# A Nanobody Against a Cyclophilin-Like Domain

## The starting design

The starting design was a 124-residue nanobody set against the strands and neighbouring loops of a cyclophilin-like domain-containing protein from Alteromonadales. All structures and binding outcomes described here were predicted by computer, not measured.

Target sequence: MLVIQVGEHTLTADFADNSSAAALQQKLQQGPVTIDMRDYGGMEKVGDLGFTLPRNDEQMDTEAGDIILYLGKAFVIYYDHNSWSLTRLARVNNVSAAEMKRILTGQQLSVTLSLAE

Starting nanobody: QVQLVESGGGSVQAGGSLRLSCAASGSTISDYAMAWFRQAPGKGREGVAVIGSNTLYADAVKGRFTISQDNAKNTLYLQMNSLKPEDTAMYYCAAALYILSKKHFYNVAFWDYWGQGTQVTVSS

Co-folded model of the target and the binder:
């Protein structure tokens, strides 16, 4: 399970069943990853992973809690709806849509990715 | 830093075809969303086509224009078929790191790098 630490908030997410999610999981076995993220359209936070993962782009409608890989290099957390061709990495399982929007809307955030123990 | 240089513009009669090229340097274009925009005289700059995680066309050009890229040559293309007088415009190549929605594509503020443009003129 993916753990996303956003300030004092802890999000947990179920990994998608694809090679992109598997590659992220393998990277996180080597230690946590910290990403500086910023808002890009009032629906998502985006930041550079610092490494490249395999792409599995497909057309989708996002909602709050969707965890996305963009162009194999960017980590994206959606907190609202979008429709685009994207690679799914995970789905947040412990926070409502309204709470996601409150936690993630606004300023730049530093987030830390890790695996659940 | 990405530098973008368009070429292939010119004058053509309605029904004709042109192929625009955008040579990129300073970075690998596969790391970016790449797009063509156009600006007709007296009008705002509008998105024509984007390629990246998604390929999308403006309704006015769908079925007639094809965006593509050659990563080995670091070059973006726009094949324009069945050209109409209303396609007359300055055409611009653009690049951005993060184009995550249709809204991002249509908003010029999300595009970080621009070429100088190449003129396309379609006569009756």
């Amino acid at each position: 399970m993916l753990v996303i630490q956003v300030g004092e908030h802890t999000l947990t997410a179920d990994f998608a069943d694809n090679s992109s999610a598997a590659a992220l999981q393998q990277k996180l076995q080597q230690g946590p990853v910290t990403i500086d993220m910023r808002d890009y359209g009032g629906m998502e936070k985006v930041g550079d992973l610092g490494f490249t993962l395999p792409r599995n782009d497909e057309q989708m409608d996002t909602e709050a809690g969707d965890i996305i890989l963009y162009l194999g290099k960017a980590f994206v957390i959606y907190y609202d709806h979008n429709s685009w061709s994207l690679t799914r990495l995970a789905r947040v399982n412990n926070v409502s849509a309204a709470e996601m929007k409150r936690i993630l809307t606004g300023q730049q955030l530093s987030v830390t990715l890790s695996l659940a123990e | 830093q990405v530098q973008l240089v368009e070429s292939g513009g010119g004058s053509v009669q309605a029904g004709g075809s042109l192929r625009l090229s955008c040579a990129a340097s300073g970075s690998t274009i596969s790391d970016y969303a790449m797009a063509w925009f156009r600006q007709a005289p007296g009008k705002g700059r509008e998105g024509v086509a984007v390629i990246g995680s998604n390929t999308l066309y403006a309704d006015a050009v769908k079925g007639r224009f094809t965006i593509s890229q050659d990563n080995a040559k670091n070059t973006l293309y726009l094949q324009m078929n069945s050209l109409k007088p209303e396609d007359t415009a300055m055409y611009y190549c653009a690049a951005a790191l993060y184009i995550l929605s249709k809204k991002h594509f249509y908003n010029v503020a999300f595009w970080d790098y621009w070429g100088q443009g190449t003129q396309v003129t379609v006569s009756s």

Residues are numbered sequentially along each chain, not by an antibody scheme.

All three binding loops reached the target. In CDR3, Tyr98 lay against target Tyr40, Val46 and Ala74, and Leu100 against target Glu44, Val46, Tyr70 and Val76. Between them, the Ile99 backbone hydrogen-bonded to target Tyr70 and Trp84. Binder His104 and Phe110 also met target Tyr40. CDR2 gathered around target Trp84 and Ser85, while Asp31 of CDR1 formed a salt bridge with target Lys73.

## Trial 1: Asn54Ala and Lys102Glu

Asn54 in CDR2 rested on target Trp84 and Ser85, and Lys102 in CDR3 grazed the same tryptophan. The double variant was predicted to bind more tightly and became the working design.

Both new residues lay against target Trp84. Binder Tyr98 gained a backbone hydrogen bond to target Tyr40, while His104 lost its bond to that residue's backbone. A better fit around the tryptophan may have helped, but neither substitution could be credited alone.

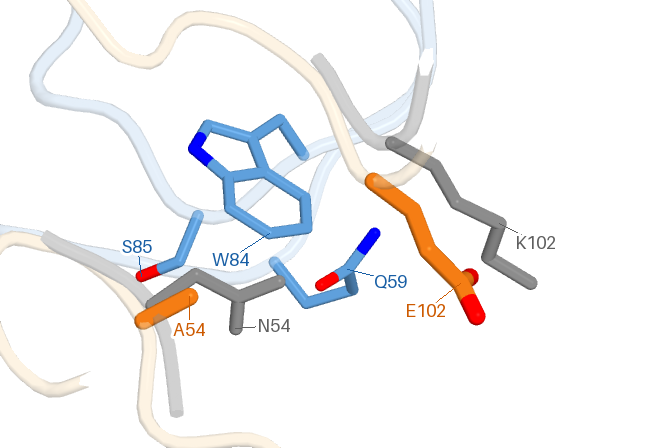
Asn54Ala and Lys102Glu near target Trp84 and Ser85, with old side chains gray, new ones orange and target residues blue. Throughout, dashed lines are the polar contacts of just the one model drawn; some don't hold up in repeat predictions, and the text doesn't count them.

## Trial 2: Leu100Tyr and Ser101Ala

Leu100 now sat among target Tyr40, Glu44, Val46 and Tyr70, its backbone bonded to target Asn82. Its neighbour Ser101 only brushed target Asn82 and Trp84. Predicted binding was far weaker, and both substitutions were dropped.

The variant could not be placed reliably on the target. Tyrosine may have been too large and polar for the leucine's mostly hydrophobic site.

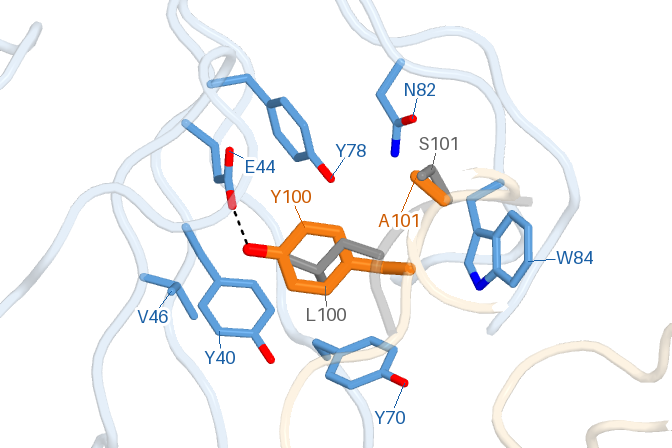
Leu100Tyr and Ser101Ala with target Tyr40, Val46, Tyr70 and Asn82.

## Trial 3: Ser53Asp and Leu100Trp

Ser53 in CDR2 touched target Tyr70 and hydrogen-bonded to target Trp84 and Ser85, while Leu100 occupied the site beside target Val46. This pair was predicted to bind much more weakly and was discarded.

No dependable pose emerged. Crowding at position 100 was again plausible, as was a penalty for burying aspartate's charge.

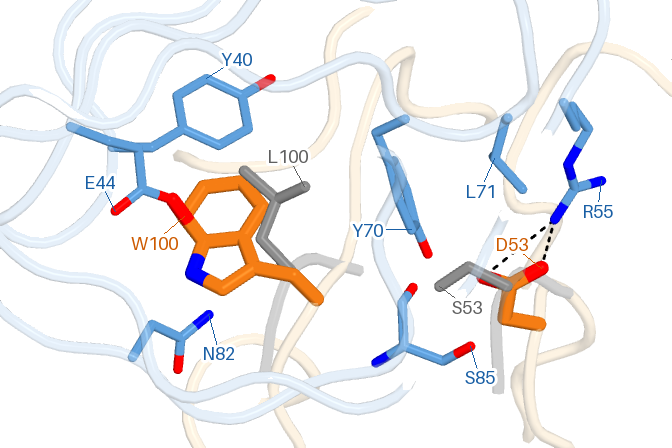
Ser53Asp and Leu100Trp with target Tyr40, Glu44, Tyr70 and Ser85.

## Trial 4: Ser53His and Glu102Trp

Both original residues contacted target Trp84, Ser53 through a hydrogen bond and Glu102 through packing. The variant was predicted to bind far more weakly, so the working design stood.

Its position on the target was uncertain. Two enlarged side chains may have overfilled the space around the tryptophan.

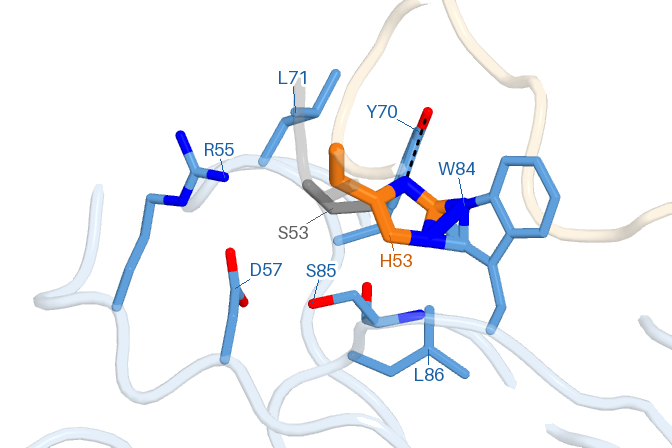
Ser53His among target Arg55, Tyr70, Trp84 and Ser85.

## Trial 5: Gly52Ala and Ser101Pro

Gly52 in CDR2 made a backbone hydrogen bond to target Arg55, and Ser101 lay at the fringe of target Asn82 and Trp84. With both replaced, the nanobody was predicted to bind more weakly, and neither change was kept.

Ala52 lost the bond and only skimmed target Tyr70 and Leu71, while Pro101 made no lasting contact. The pose shifted, breaking binder Asp31's salt bridge and some of Ser53's contacts, although new contacts formed elsewhere. Both substitutions restrict backbone geometry and may have reshaped the loops.

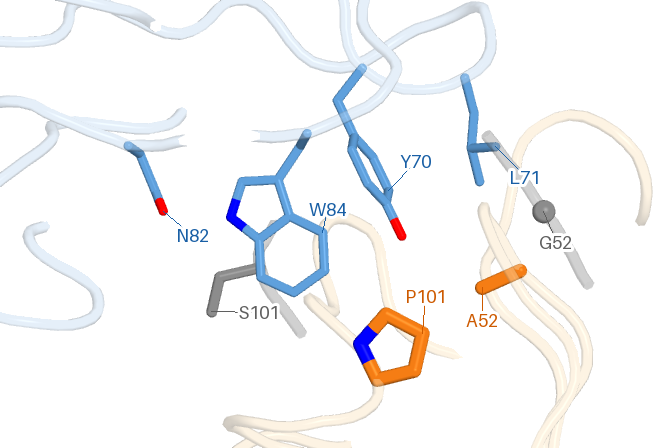
Gly52Ala and Ser101Pro with target Tyr70, Leu71, Asn82 and Trp84.

## Trial 6: Leu97Lys

Leu97 in CDR3 made only glancing contact with target Tyr70 and Leu71. The lysine variant was predicted to bind more tightly and became the working design.

Lys97 formed a salt bridge with target Asp48, and binder Tyr98 gained a hydrogen bond to the same aspartate. The benefit probably came from exchanging an underused hydrophobic side chain for a long, positive one that could reach the acid.

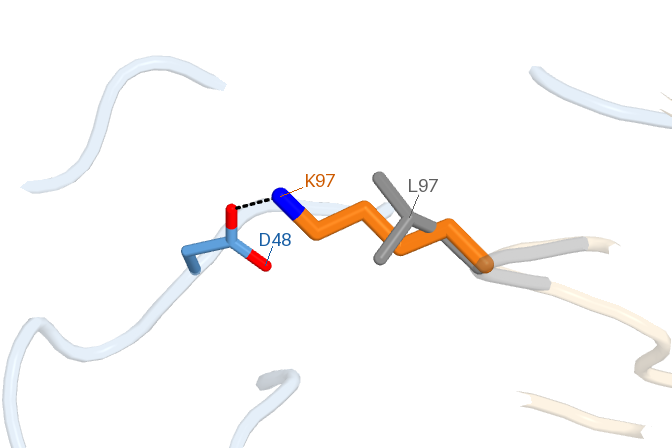
Leu97Lys beside target Asp48.

## Trial 7: Leu56Tyr and His104Glu

Leu56 in CDR2 leaned on target Trp84, and His104 in CDR3 on target Tyr40. Tighter binding was predicted, and both substitutions joined the working design.

Tyr56 kept the tryptophan contact, and Glu104 met target Tyr40 and Gly41. Binder Val50 now reached target Trp84 and Tyr98 reached target Tyr70, though Ser53 lost its bond to the tryptophan. Broader packing may have outweighed that loss and the closeness of Glu104 to the like-charged target Glu44. The two substitutions' effects were not separated.

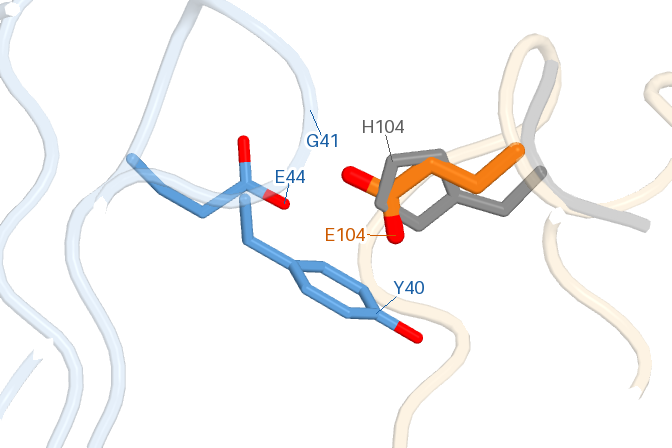
His104Glu with target Tyr40, Gly41 and Glu44.

## Trial 8: Phe110Ala

Phe110, late in CDR3, covered target Tyr40 and Gly41. Cut back to alanine, it gave a variant predicted to bind more weakly, so phenylalanine stayed.

Ala110 had no persistent contact, and binder Tyr98 lost its backbone bond to target Tyr40. Binder Glu104 gained a bond to the backbone of target Gly41, which apparently did not make up for the missing ring.

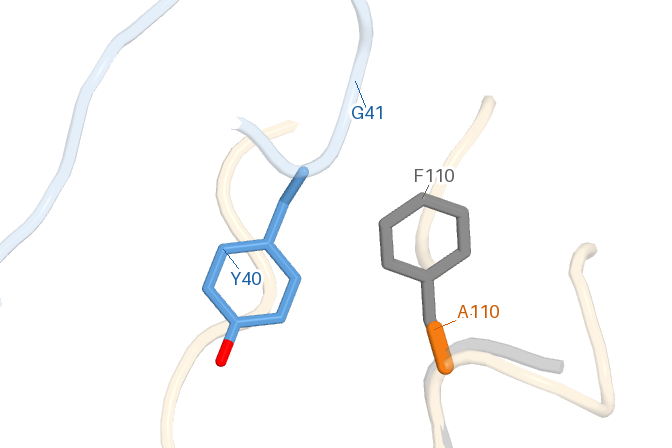
Phe110Ala beside target Tyr40 and Gly41.

## Trial 9: Ser101Asn

By this stage Ser101 rested against target Met43. The asparagine variant was predicted to bind more weakly and was set aside.

Asn101 kept that contact and added one with target Asn82, so the contacts did not explain the result.

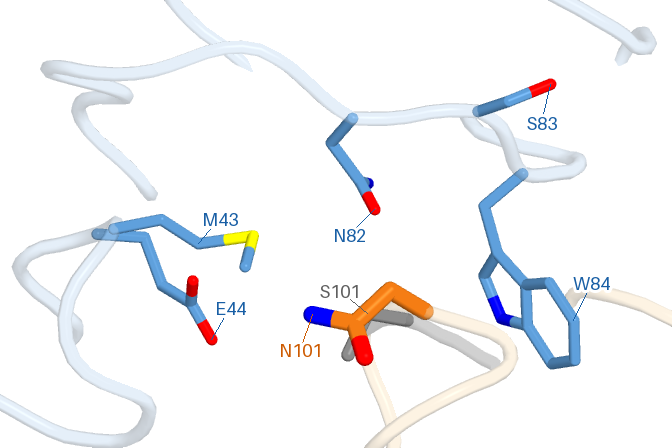
Ser101Asn with target Met43, Asn82 and Trp84.

## Trial 10: Ser53Ala and Ser101Ala

Ser53 touched target Tyr70 and bonded to target Ser85 through both backbone and hydroxyl, while Ser101 touched target Met43. Without the two hydroxyls, predicted binding was weaker, and the serines were retained.

The alanines preserved the local packing, but the side-chain bond to target Ser85 vanished. That loss was a plausible cause, although other contacts also rearranged, with binder Tyr98 leaving target Tyr70.

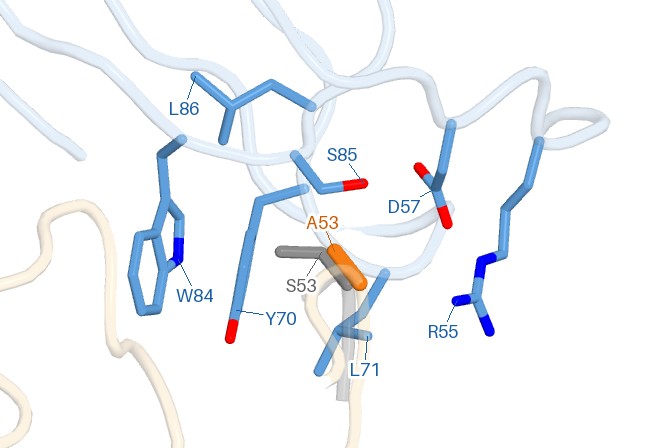
Ser53Ala with target Tyr70, Trp84 and Ser85.

## Trial 11: Ser53Gly and Phe110Val

This trial changed both Ser53, against target Tyr70 and Ser85, and Phe110, against target Tyr40 and Gly41. The variant was predicted to bind far more weakly and was not carried forward.

Gly53 made only faint contacts and Val110 no stable ones. Binder Tyr98 lost its backbone bond to target Tyr40, and Glu102 left target Trp84. Loosening two separate patches at once probably explained the large decline.

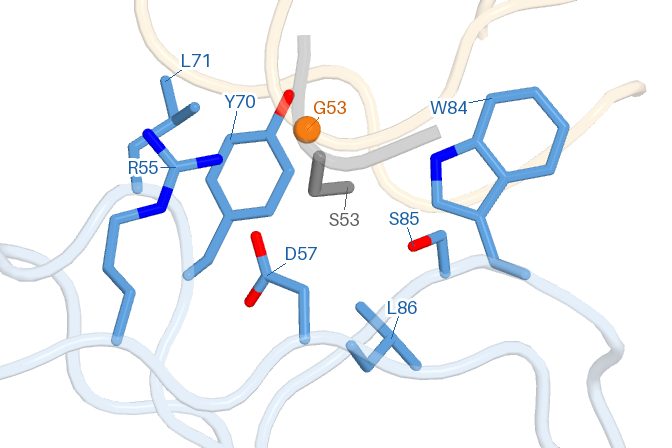
Ser53Gly with target Arg55, Asp57, Leu71 and Ser85.

## Trial 12: Tyr32Phe and Tyr98Pro

Tyr32 in CDR1 scarcely reached target Leu71. Tyr98 contacted target Tyr40, Val46, Tyr70 and Ala74, with hydrogen bonds to target Tyr40 and Asp48. Much weaker binding was predicted, leaving the working design unchanged.

No reliable pose was found. Proline was the likelier cause because it removed both a well-connected ring and a backbone NH, though it was not tested alone.

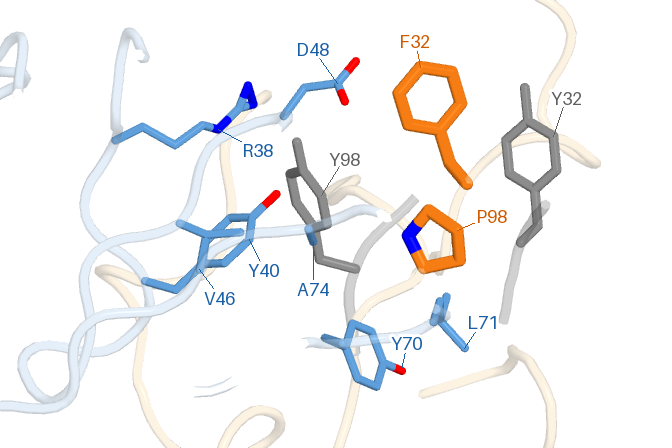
Tyr32Phe and Tyr98Pro with target Tyr40, Val46, Asp48 and Leu71.

## Trial 13: Gly52Glu and Lys97Ile

Gly52 supplied the backbone bond to target Arg55, and Lys97 the salt bridge to target Asp48. The resulting nanobody was predicted to bind far more weakly and was rejected.

Its placement was too uncertain to assign contacts. Isoleucine cannot form a salt bridge, and glutamate may not have fitted where glycine had been.

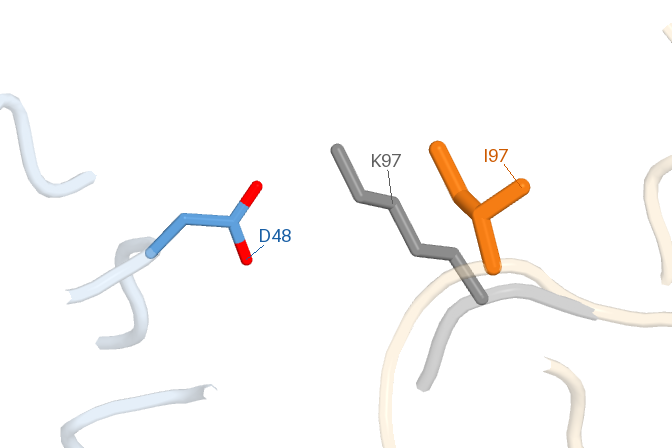
Lys97Ile near target Asp48, with the variant laid onto the working design's pose.

## Trial 14: Tyr32Met and Ala54Phe

Tyr32 lay at the edge of target Leu71, and Ala54 against target Trp84 and Ser85. This pair was predicted to bind much more weakly and was not adopted.

Both new residues kept the same neighbours, but binder Ser53 lost its backbone bond to target Ser85. Phenylalanine may have displaced CDR2, though so small a change in contacts did not fully explain the decline.

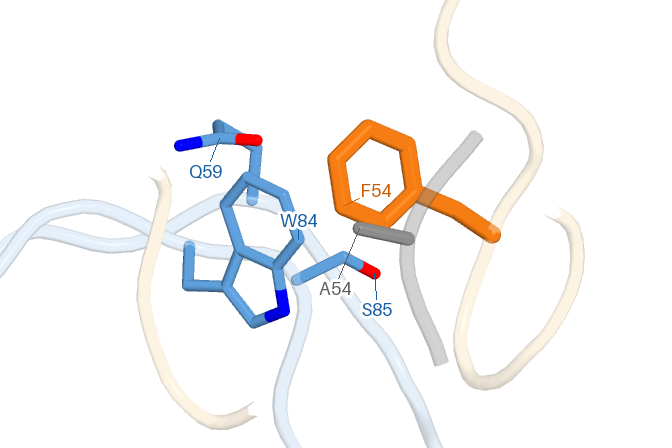
Ala54Phe with target Gln59, Trp84 and Ser85.

## Trial 15: Lys103Ser and Phe110Arg

Lys103 in CDR3 lightly touched target Met43, while Phe110 lay over target Tyr40 and Gly41. The variant was predicted to bind more weakly, and both original residues stayed.

Ser103 remained peripheral, and Arg110 contacted only target Tyr40. That tyrosine lost its backbone bond with binder Tyr98 and its contact with binder Glu104. The same bond had disappeared with alanine and valine at position 110, suggesting that phenylalanine helped hold CDR3 in place.

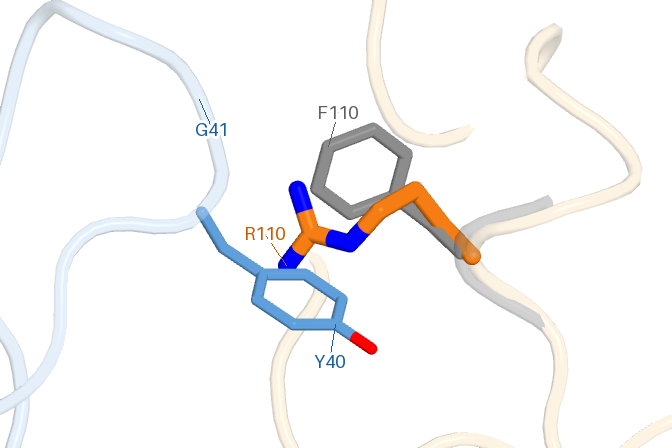
Phe110Arg beside target Tyr40 and Gly41.

## The final design

The best design came from trial 7 and carried Asn54Ala, Leu56Tyr, Leu97Lys, Lys102Glu and His104Glu. It was predicted to bind far more tightly than the starting nanobody, with a confidently modelled interface.

Final sequence: QVQLVESGGGSVQAGGSLRLSCAASGSTISDYAMAWFRQAPGKGREGVAVIGSATYYADAVKGRFTISQDNAKNTLYLQMNSLKPEDTAMYYCAAAKYILSEKEFYNVAFWDYWGQGTQVTVSS

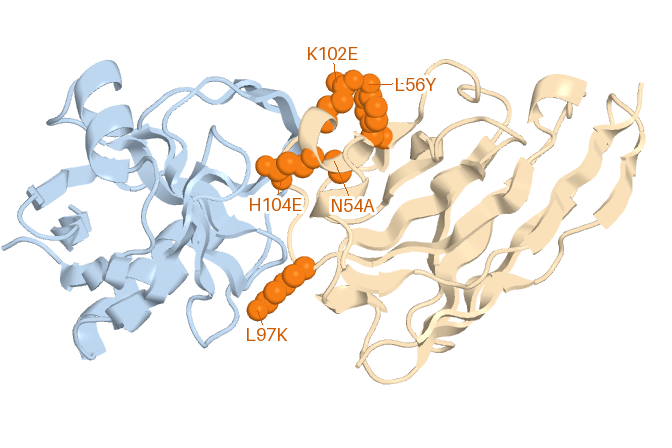
The final complex, with the target pale blue, the nanobody pale orange and the substituted side chains as orange spheres.

## What this target wants from a binder

The predictions favored a CDR3 core with a positive side chain at 97 for target Asp48, tyrosine at 98 for packing and hydrogen bonding, and leucine at 100 against target Val46 and Tyr70. Backbone bonds from binder positions 99 and 100 accompanied this core, and phenylalanine at 110 covered target Tyr40 and Gly41.

In CDR2 they favored small residues: glycine at 52, serine at 53 to bond with target Ser85, and alanine at 54. Binder Tyr56 and Glu102 helped surround target Trp84, and Glu104 lay against target Tyr40, although each arrived as part of a pair.

The predictions argued against alanine at 110 and asparagine at 101. Less directly, paired substitutions counselled against bulky rings at 53, 54 or 100, any side chain at 52, loss of the hydroxyl at 53, and proline at 98 or 101.